The starting design was a 90-residue minibinder of four helices, lying against a largely helical surface of a Pseudomonadota monooxygenase with its tail reaching the target's strands. All structures and binding outcomes here are predictions, with no affinity measurements behind them.

Target: MAPCIVVCHFQLPVPTEAQFIEIAKRSAPMFRQLGERGLVSKDYVRGEGGAGGVYVWESRAAAEAWFTEAKLAEYAQIFGARPTLTWYDAHLTVDNKAGQVRINGQPVAGS

Starting binder: NDNDEGANDEELIDIIKEVLVEVIEKLAKENGVPVDDLDPDDYTFLELLLEATEFFDNIDELYDYMSKLLEKKGFKKAAKKFDYILNFMF

Predicted starting complex, target first:
């Protein structure tokens, strides 16, 4: 099953690096627990025009279970606008730290 | 008695923003930092949260201060909502 990448961007005044890390750290335990619900990894990202997250999910279904309309409406209340979501099916992955190529999430022979 | 019984999520966020403004204005005055009267309706929750962080060493100290104040005011649902929001940002 292909992993799903979701790029979530909030257009907001960019917090300082220190502010961003302090706030993001508090939520990290919850996103760690989402590993049981198919979250492979999340990079909290801070950049031009805002902040957000780059999520790798085991499947599109897992990502859809998190990014519901109710969740997006809640984020809109918190941040003043709905986040922009960009969805990708990650059919082929090169993972140099693991020493693998994966096709639809499955390691292939030949390191 | 809960002063925010029956409040929906939008109303709970409004309560949190009002108390954040109160905290910012009080702590700014105590620290000699100029701040104009803030209207919570002119700012998002995040903008007020970021401003409030200027008066604390870390987000956990801000959380503890806010949680205590919200509960003292009888806003138990807002205190729970504030905790929830901070655990799910960004």
């Amino acid at each position: 099953m292909a992993p799903c990448i979701v790029v979530c961007h909030f257009q907001l005044p960019v917090p300082t690096e220190a502010q961003f890390i302090e706030i993001a750290k508090r939520s990290a335990p919850m996103f760690r627990q989402l590993g049981e619900r198919g979250l492979v990894s999340k990079d909290y990202v801070r950049g031009e025009g805002g902040a957000g997250g780059v999520y790798v999910w085991e499947s599109r279904a897992a990502a859809e279970a998190w990014f519901t309309e109710a969740k997006l409406a809640e984020y809109a209340q918190i941040f003043g606008a709905r986040p922009t979501l960009t969805w990708y099916d990650a059919h082929l992955t090169v993972d140099n730290k693991a020493g693998q190529v994966r096709i639809n999430g499955q390691p292939v022979a030949g390191s | 008695n809960d002063n925010d019984e029956g409040a929906n999520d939008e109303e709970l966020i409004d309560i949190i923003k009002e108390v954040l403004v109160e905290v910012i204005e009080k702590l700014a005055k105590e620290n000699g930092v100029p701040v104009d009267d803030l209207d919570p309706d002119d700012y998002t929750f995040l903008e007020l949260l970021l401003e409030a962080t200027e008066f604390f060493d870390n987000i956990d100290e801000l959380y503890d201060y806010m949680s205590k104040l919200l509960e003292k005011k009888g806003f138990k649902k807002a205190a729970k909502k504030f905790d929830y929001i901070l655990n799910f940002m960004f």

Binder helix 2 rested on target L12, Q19, I78 and F79, helix 3 met target E22 and R26, and helix 4 spanned target R26 and E74. The binder's terminal M89 and F90 both lay against target I23 and F79. Each variant was made from the template, meaning the best design up to that point.

I13F/F90K was computed to be unfavorable. Binder F13, in helix 1, added contact with target I78. At the tail, lysine gave up the phenylalanine's packing against target F20, I23 and A51 and its backbone hydrogen bond to target Y55. Putting a charge in that hydrophobic site was the likelier cost.

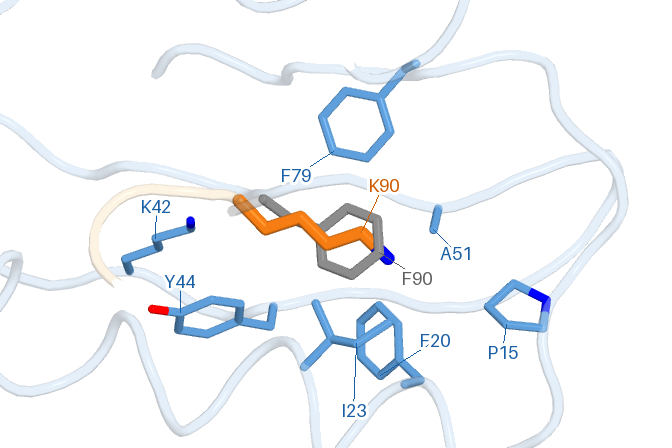
F90K near target F20, I23, K42 and F79, with the old side chain gray, the new one orange and target residues blue. These views use one predicted model apiece and draw its polar contacts as dashes; the text goes by what most predictions agree on, which may be fewer bonds.

The E10H/N87W variant was computed to be unfavorable. Both original residues had only grazed the target. Histidine in helix 1 now hydrogen-bonded to target Q77, and tryptophan in helix 4 lay against target P29 and M30. These added contacts did not explain the result.

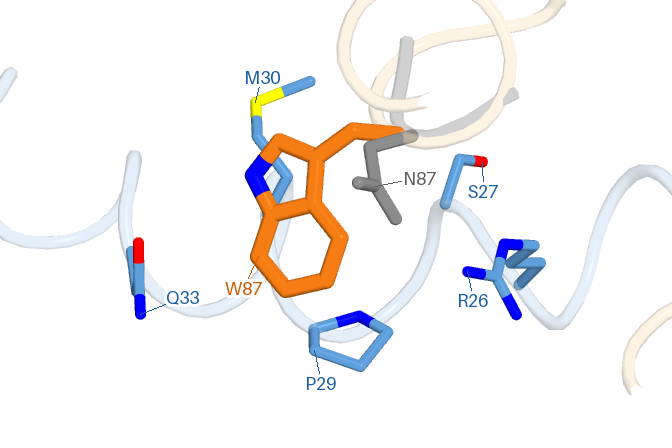
N87W beside target R26, P29 and M30.

N58T/I59M was computed to be favorable and became the template. Threonine, in the loop before helix 3, settled against target E22. Methionine kept the isoleucine's contacts, reached target I23 and gained a backbone hydrogen bond to target E22. This closer fit may have outweighed losses elsewhere, including the backbone bond from binder L46 to target I78, though neither change was tested alone.

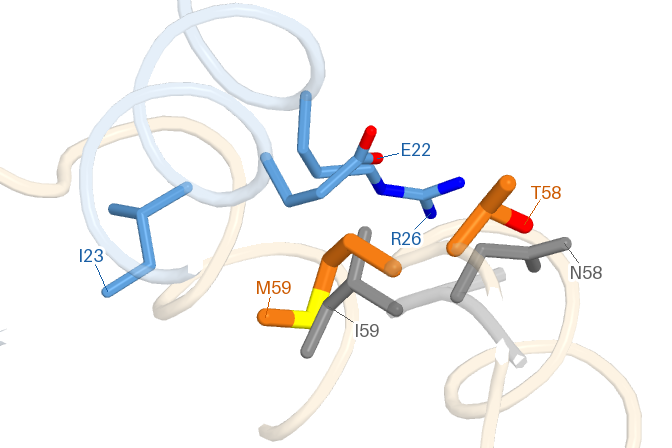
N58T/I59M with target E22, I23 and R26.

For D60Y/N87E, the computed effect was unfavorable. Binder D60, in helix 3, had formed a salt bridge with target R26, which tyrosine hardly reached. Binder E87 made a new bridge to that arginine, while binder M59 lost contact with it. A bridge from helix 4 may not substitute for the helix 3 arrangement.

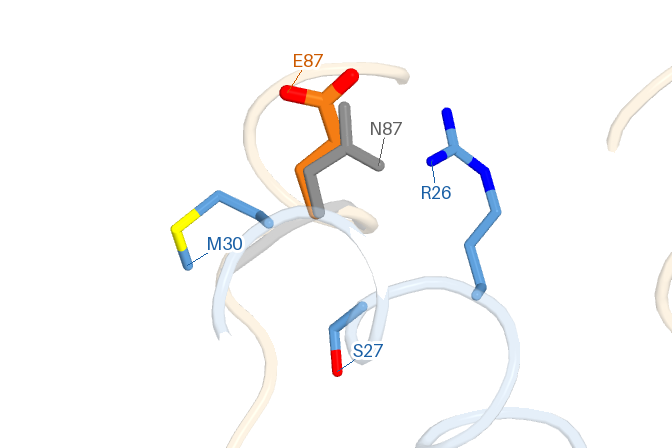
N87E near target R26, S27 and M30.

In helix 2, F45Y/L50F was computed to be unfavorable. Tyrosine stayed against target I78. The larger ring at binder position 50 reached target L12 and I23 but lost the leucine's packing and backbone hydrogen bond with target Q19. Either that loss or a hydroxyl beside the nonpolar isoleucine could have been responsible.

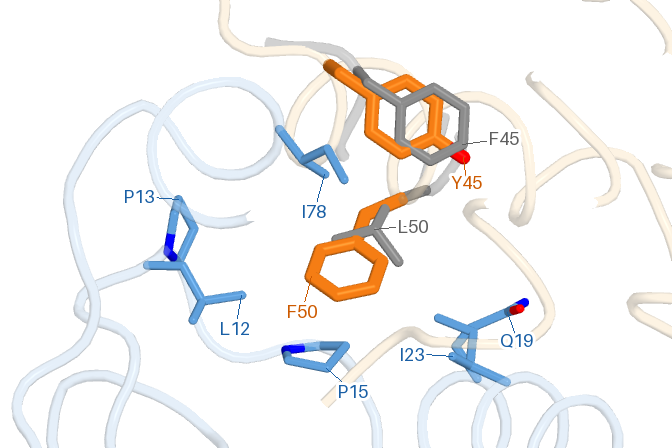
F45Y/L50F with target L12, P15, Q19, I23 and I78.

The single change F88R was computed to be favorable and was carried forward. At the end of helix 4, arginine retained contact with target M30 and the backbone hydrogen bond to target Y75, but left target W66. The contacts offered no clear reason for the gain; perhaps the site suited an aliphatic stem with a water-friendly tip.

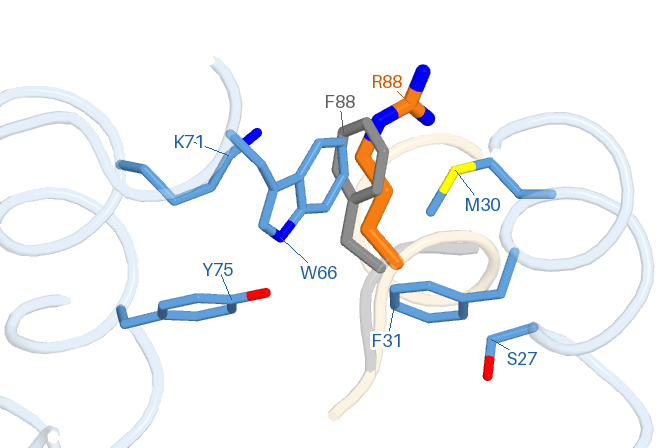
F88R among target M30, W66, K71 and Y75.

E10R/F45I was computed to be unfavorable. Arginine, like the glutamate before it, only skimmed target Q77. Isoleucine lost most of the contact that binder F45 had made with target I78, suggesting that a shorter, branched side chain could not span the gap.

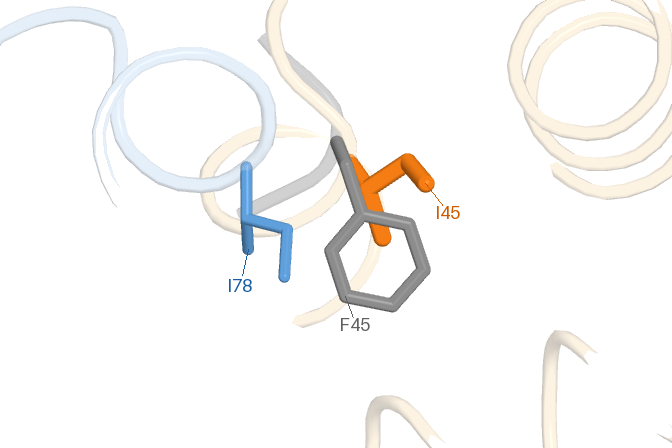
F45I opposite target I78.

On its own, E54K was computed to be neutral, and the template stayed as it was. The helix 2 glutamate had hydrogen-bonded to target Q19, whereas lysine found no lasting partner. That bond apparently contributed little.

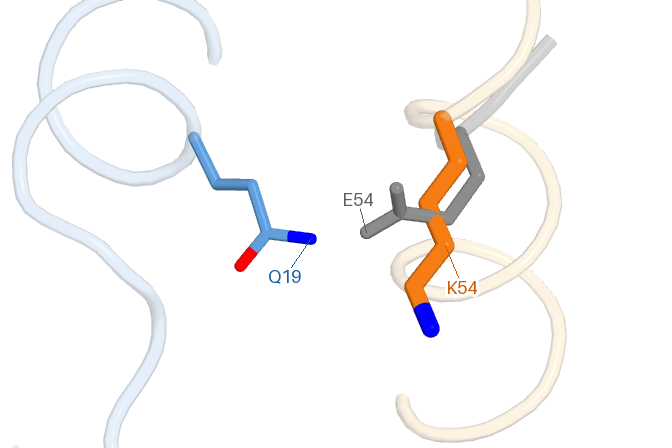
E54K near target Q19.

T44L/T53Q was computed to be strongly unfavorable. Binder T44, in the loop before helix 2, had leaned on target F79, and binder T53 had hydrogen-bonded to target Q19. Neither replacement held a contact, and the binder shifted, losing polar links to target E74 and Y75. One or both compact threonines probably helped seat helix 2.

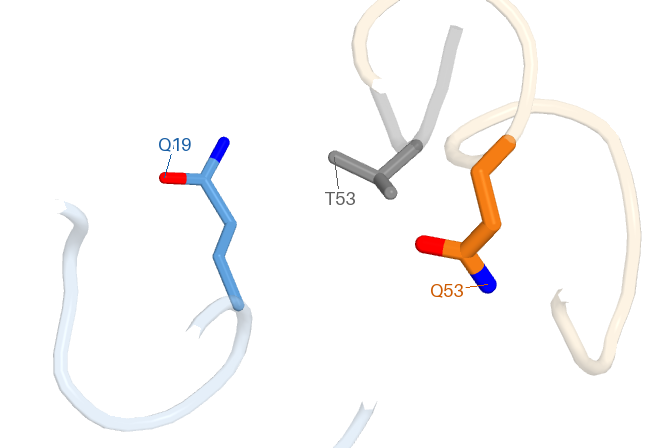
T53Q beside target Q19.

The helix 4 pair K81D/L86F was computed to be unfavorable. Phenylalanine gained packing against target R26, but aspartate removed the salt bridge to target E74, and backbone hydrogen bonds to target Q19 and E22 also disappeared. An acid may have been unwelcome near the target glutamate, or the bulky ring may have disturbed the fit.

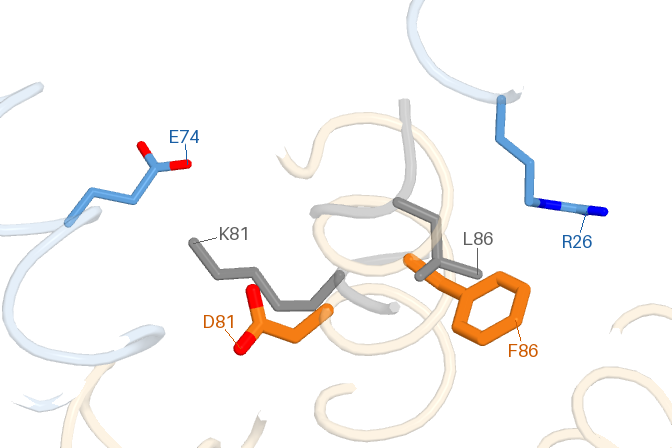
K81D/L86F with target E74 and R26.

With F45Y/I85F, the computed outcome was unfavorable. Both new side chains still met target I78, but binder K81 lost its bridge to target E74 and binder R88 its backbone bond to target Y75. Extra bulk around the target isoleucine may have nudged helix 4. F45Y had now appeared in two unfavorable variants, though never alone.

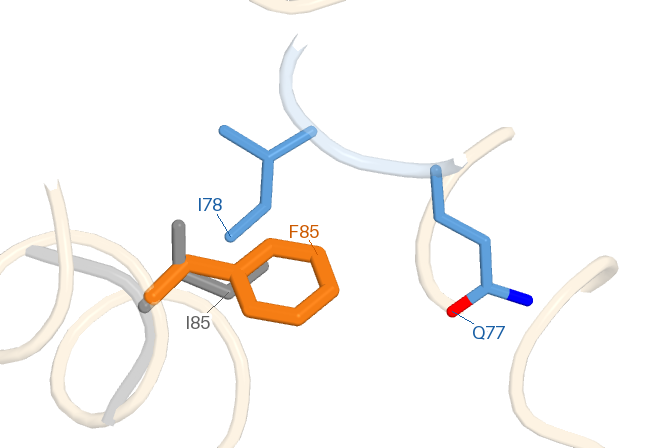
I85F next to target Q77 and I78.

M59N/N87D was computed to be neutral and was not kept. Asparagine retained only packing against target E22, and helix 2 lost hydrogen bonds to target Q19. Aspartate formed a salt bridge with target R26, which may have offset those losses.

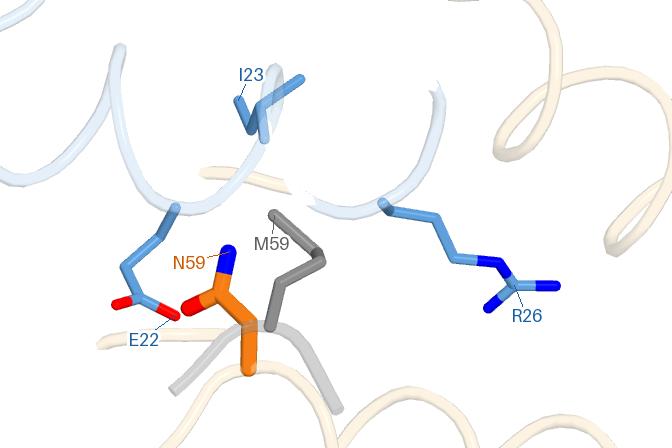
M59N facing target E22, I23 and R26.

In the tail, M89E was computed to be strongly unfavorable. Methionine had nestled against target I23 and F79, with a backbone hydrogen bond to target S27. Glutamate abandoned all three, pairing with target K71 while approaching the like charge of target E74. Binder Y84 also lost its hold on that glutamate. The methionine's site evidently suited a nonpolar side chain.

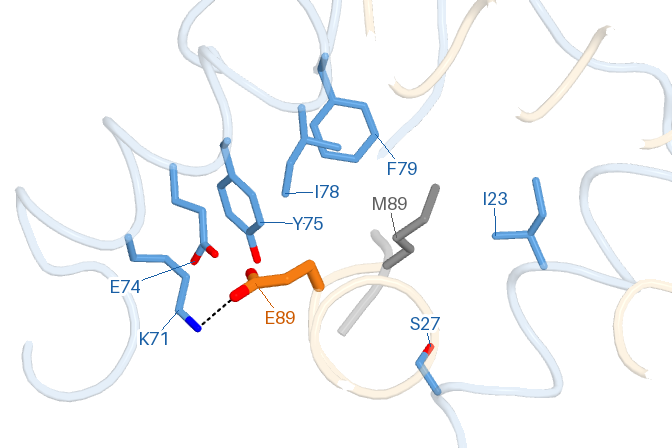
M89E among target I23, S27, K71, E74 and F79.

L46F/K81Y was computed to be favorable and gave the new template. Phenylalanine in helix 2 kept the leucine's contacts with target L12 and F79, added target I23 and restored the backbone hydrogen bond to target I78. Tyrosine merely brushed target E74, so the lysine's salt bridge was dispensable here. Fuller hydrophobic packing was a plausible source of the gain, although the changes were not separated.

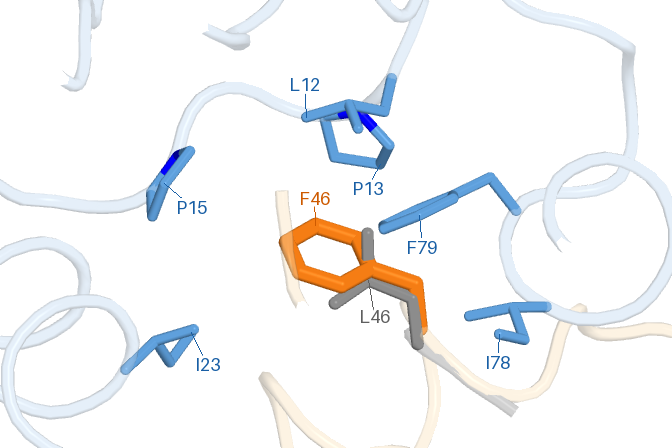
L46F amid target L12, I23, I78 and F79.

E71R/N87D was computed to be neutral, leaving the template unchanged. Binder position 71, in helix 3, had no stable target contact with either residue. Aspartate again bridged to target R26, while binder R88 lost its backbone bond to target Y75. Another acid around the target arginine seemed to bring no net benefit.

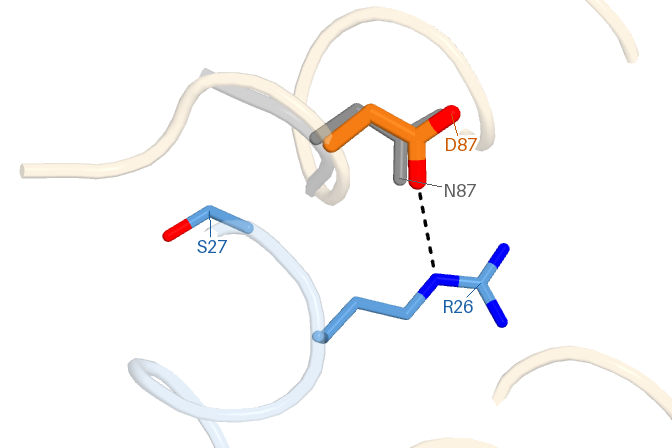
N87D near target R26 and S27.

The computed effect of D83S/M89L was neutral, and it was not adopted. Serine in helix 4 gave up a salt bridge to target R26, which instead hydrogen-bonded to binder N87. Leucine reproduced the methionine's contacts with target I23, F79 and S27, consistent with hydrophobic character mattering more there than exact shape.

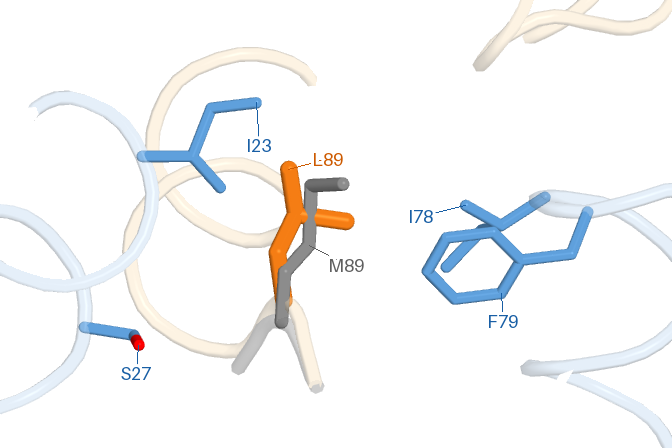
M89L with target I23, S27 and F79.

The best design carried L46F/N58T/I59M/K81Y/F88R. It was computed to be far more favorable than the start, and its interface was predicted with confidence.

Final binder: NDNDEGANDEELIDIIKEVLVEVIEKLAKENGVPVDDLDPDDYTFFELLLEATEFFDTMDELYDYMSKLLEKKGFKKAAKYFDYILNRMF

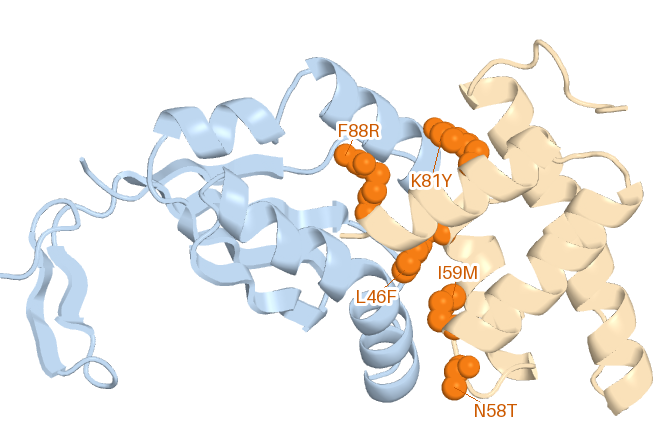
The final complex, with the target pale blue, the binder pale orange and side chains that differ from the start as orange spheres.

Overall, the predictions favored a binder that covered the hydrophobic surface around target L12, F20, I23, I78 and F79. On the binder, that meant phenylalanine at 45, 46 and 90, methionine or leucine at 89, and aliphatic residues at 50 and 85. Around this core, they favored compact threonines at binder 44 and 53, the T58 and M59 pair against target E22, an acid at binder 60 for target R26, and arginine over phenylalanine at binder 88. The salt bridges from binder 81 and 83 and the hydrogen bond from binder 54 appeared expendable.

The predictions weighed most heavily against an acid at binder 89 and against enlarging threonines 44 and 53 together. Lysine at binder 90, an acid at 81, replacements for F45 and rings at 50 or 85 also looked best avoided, though each was seen only alongside another change.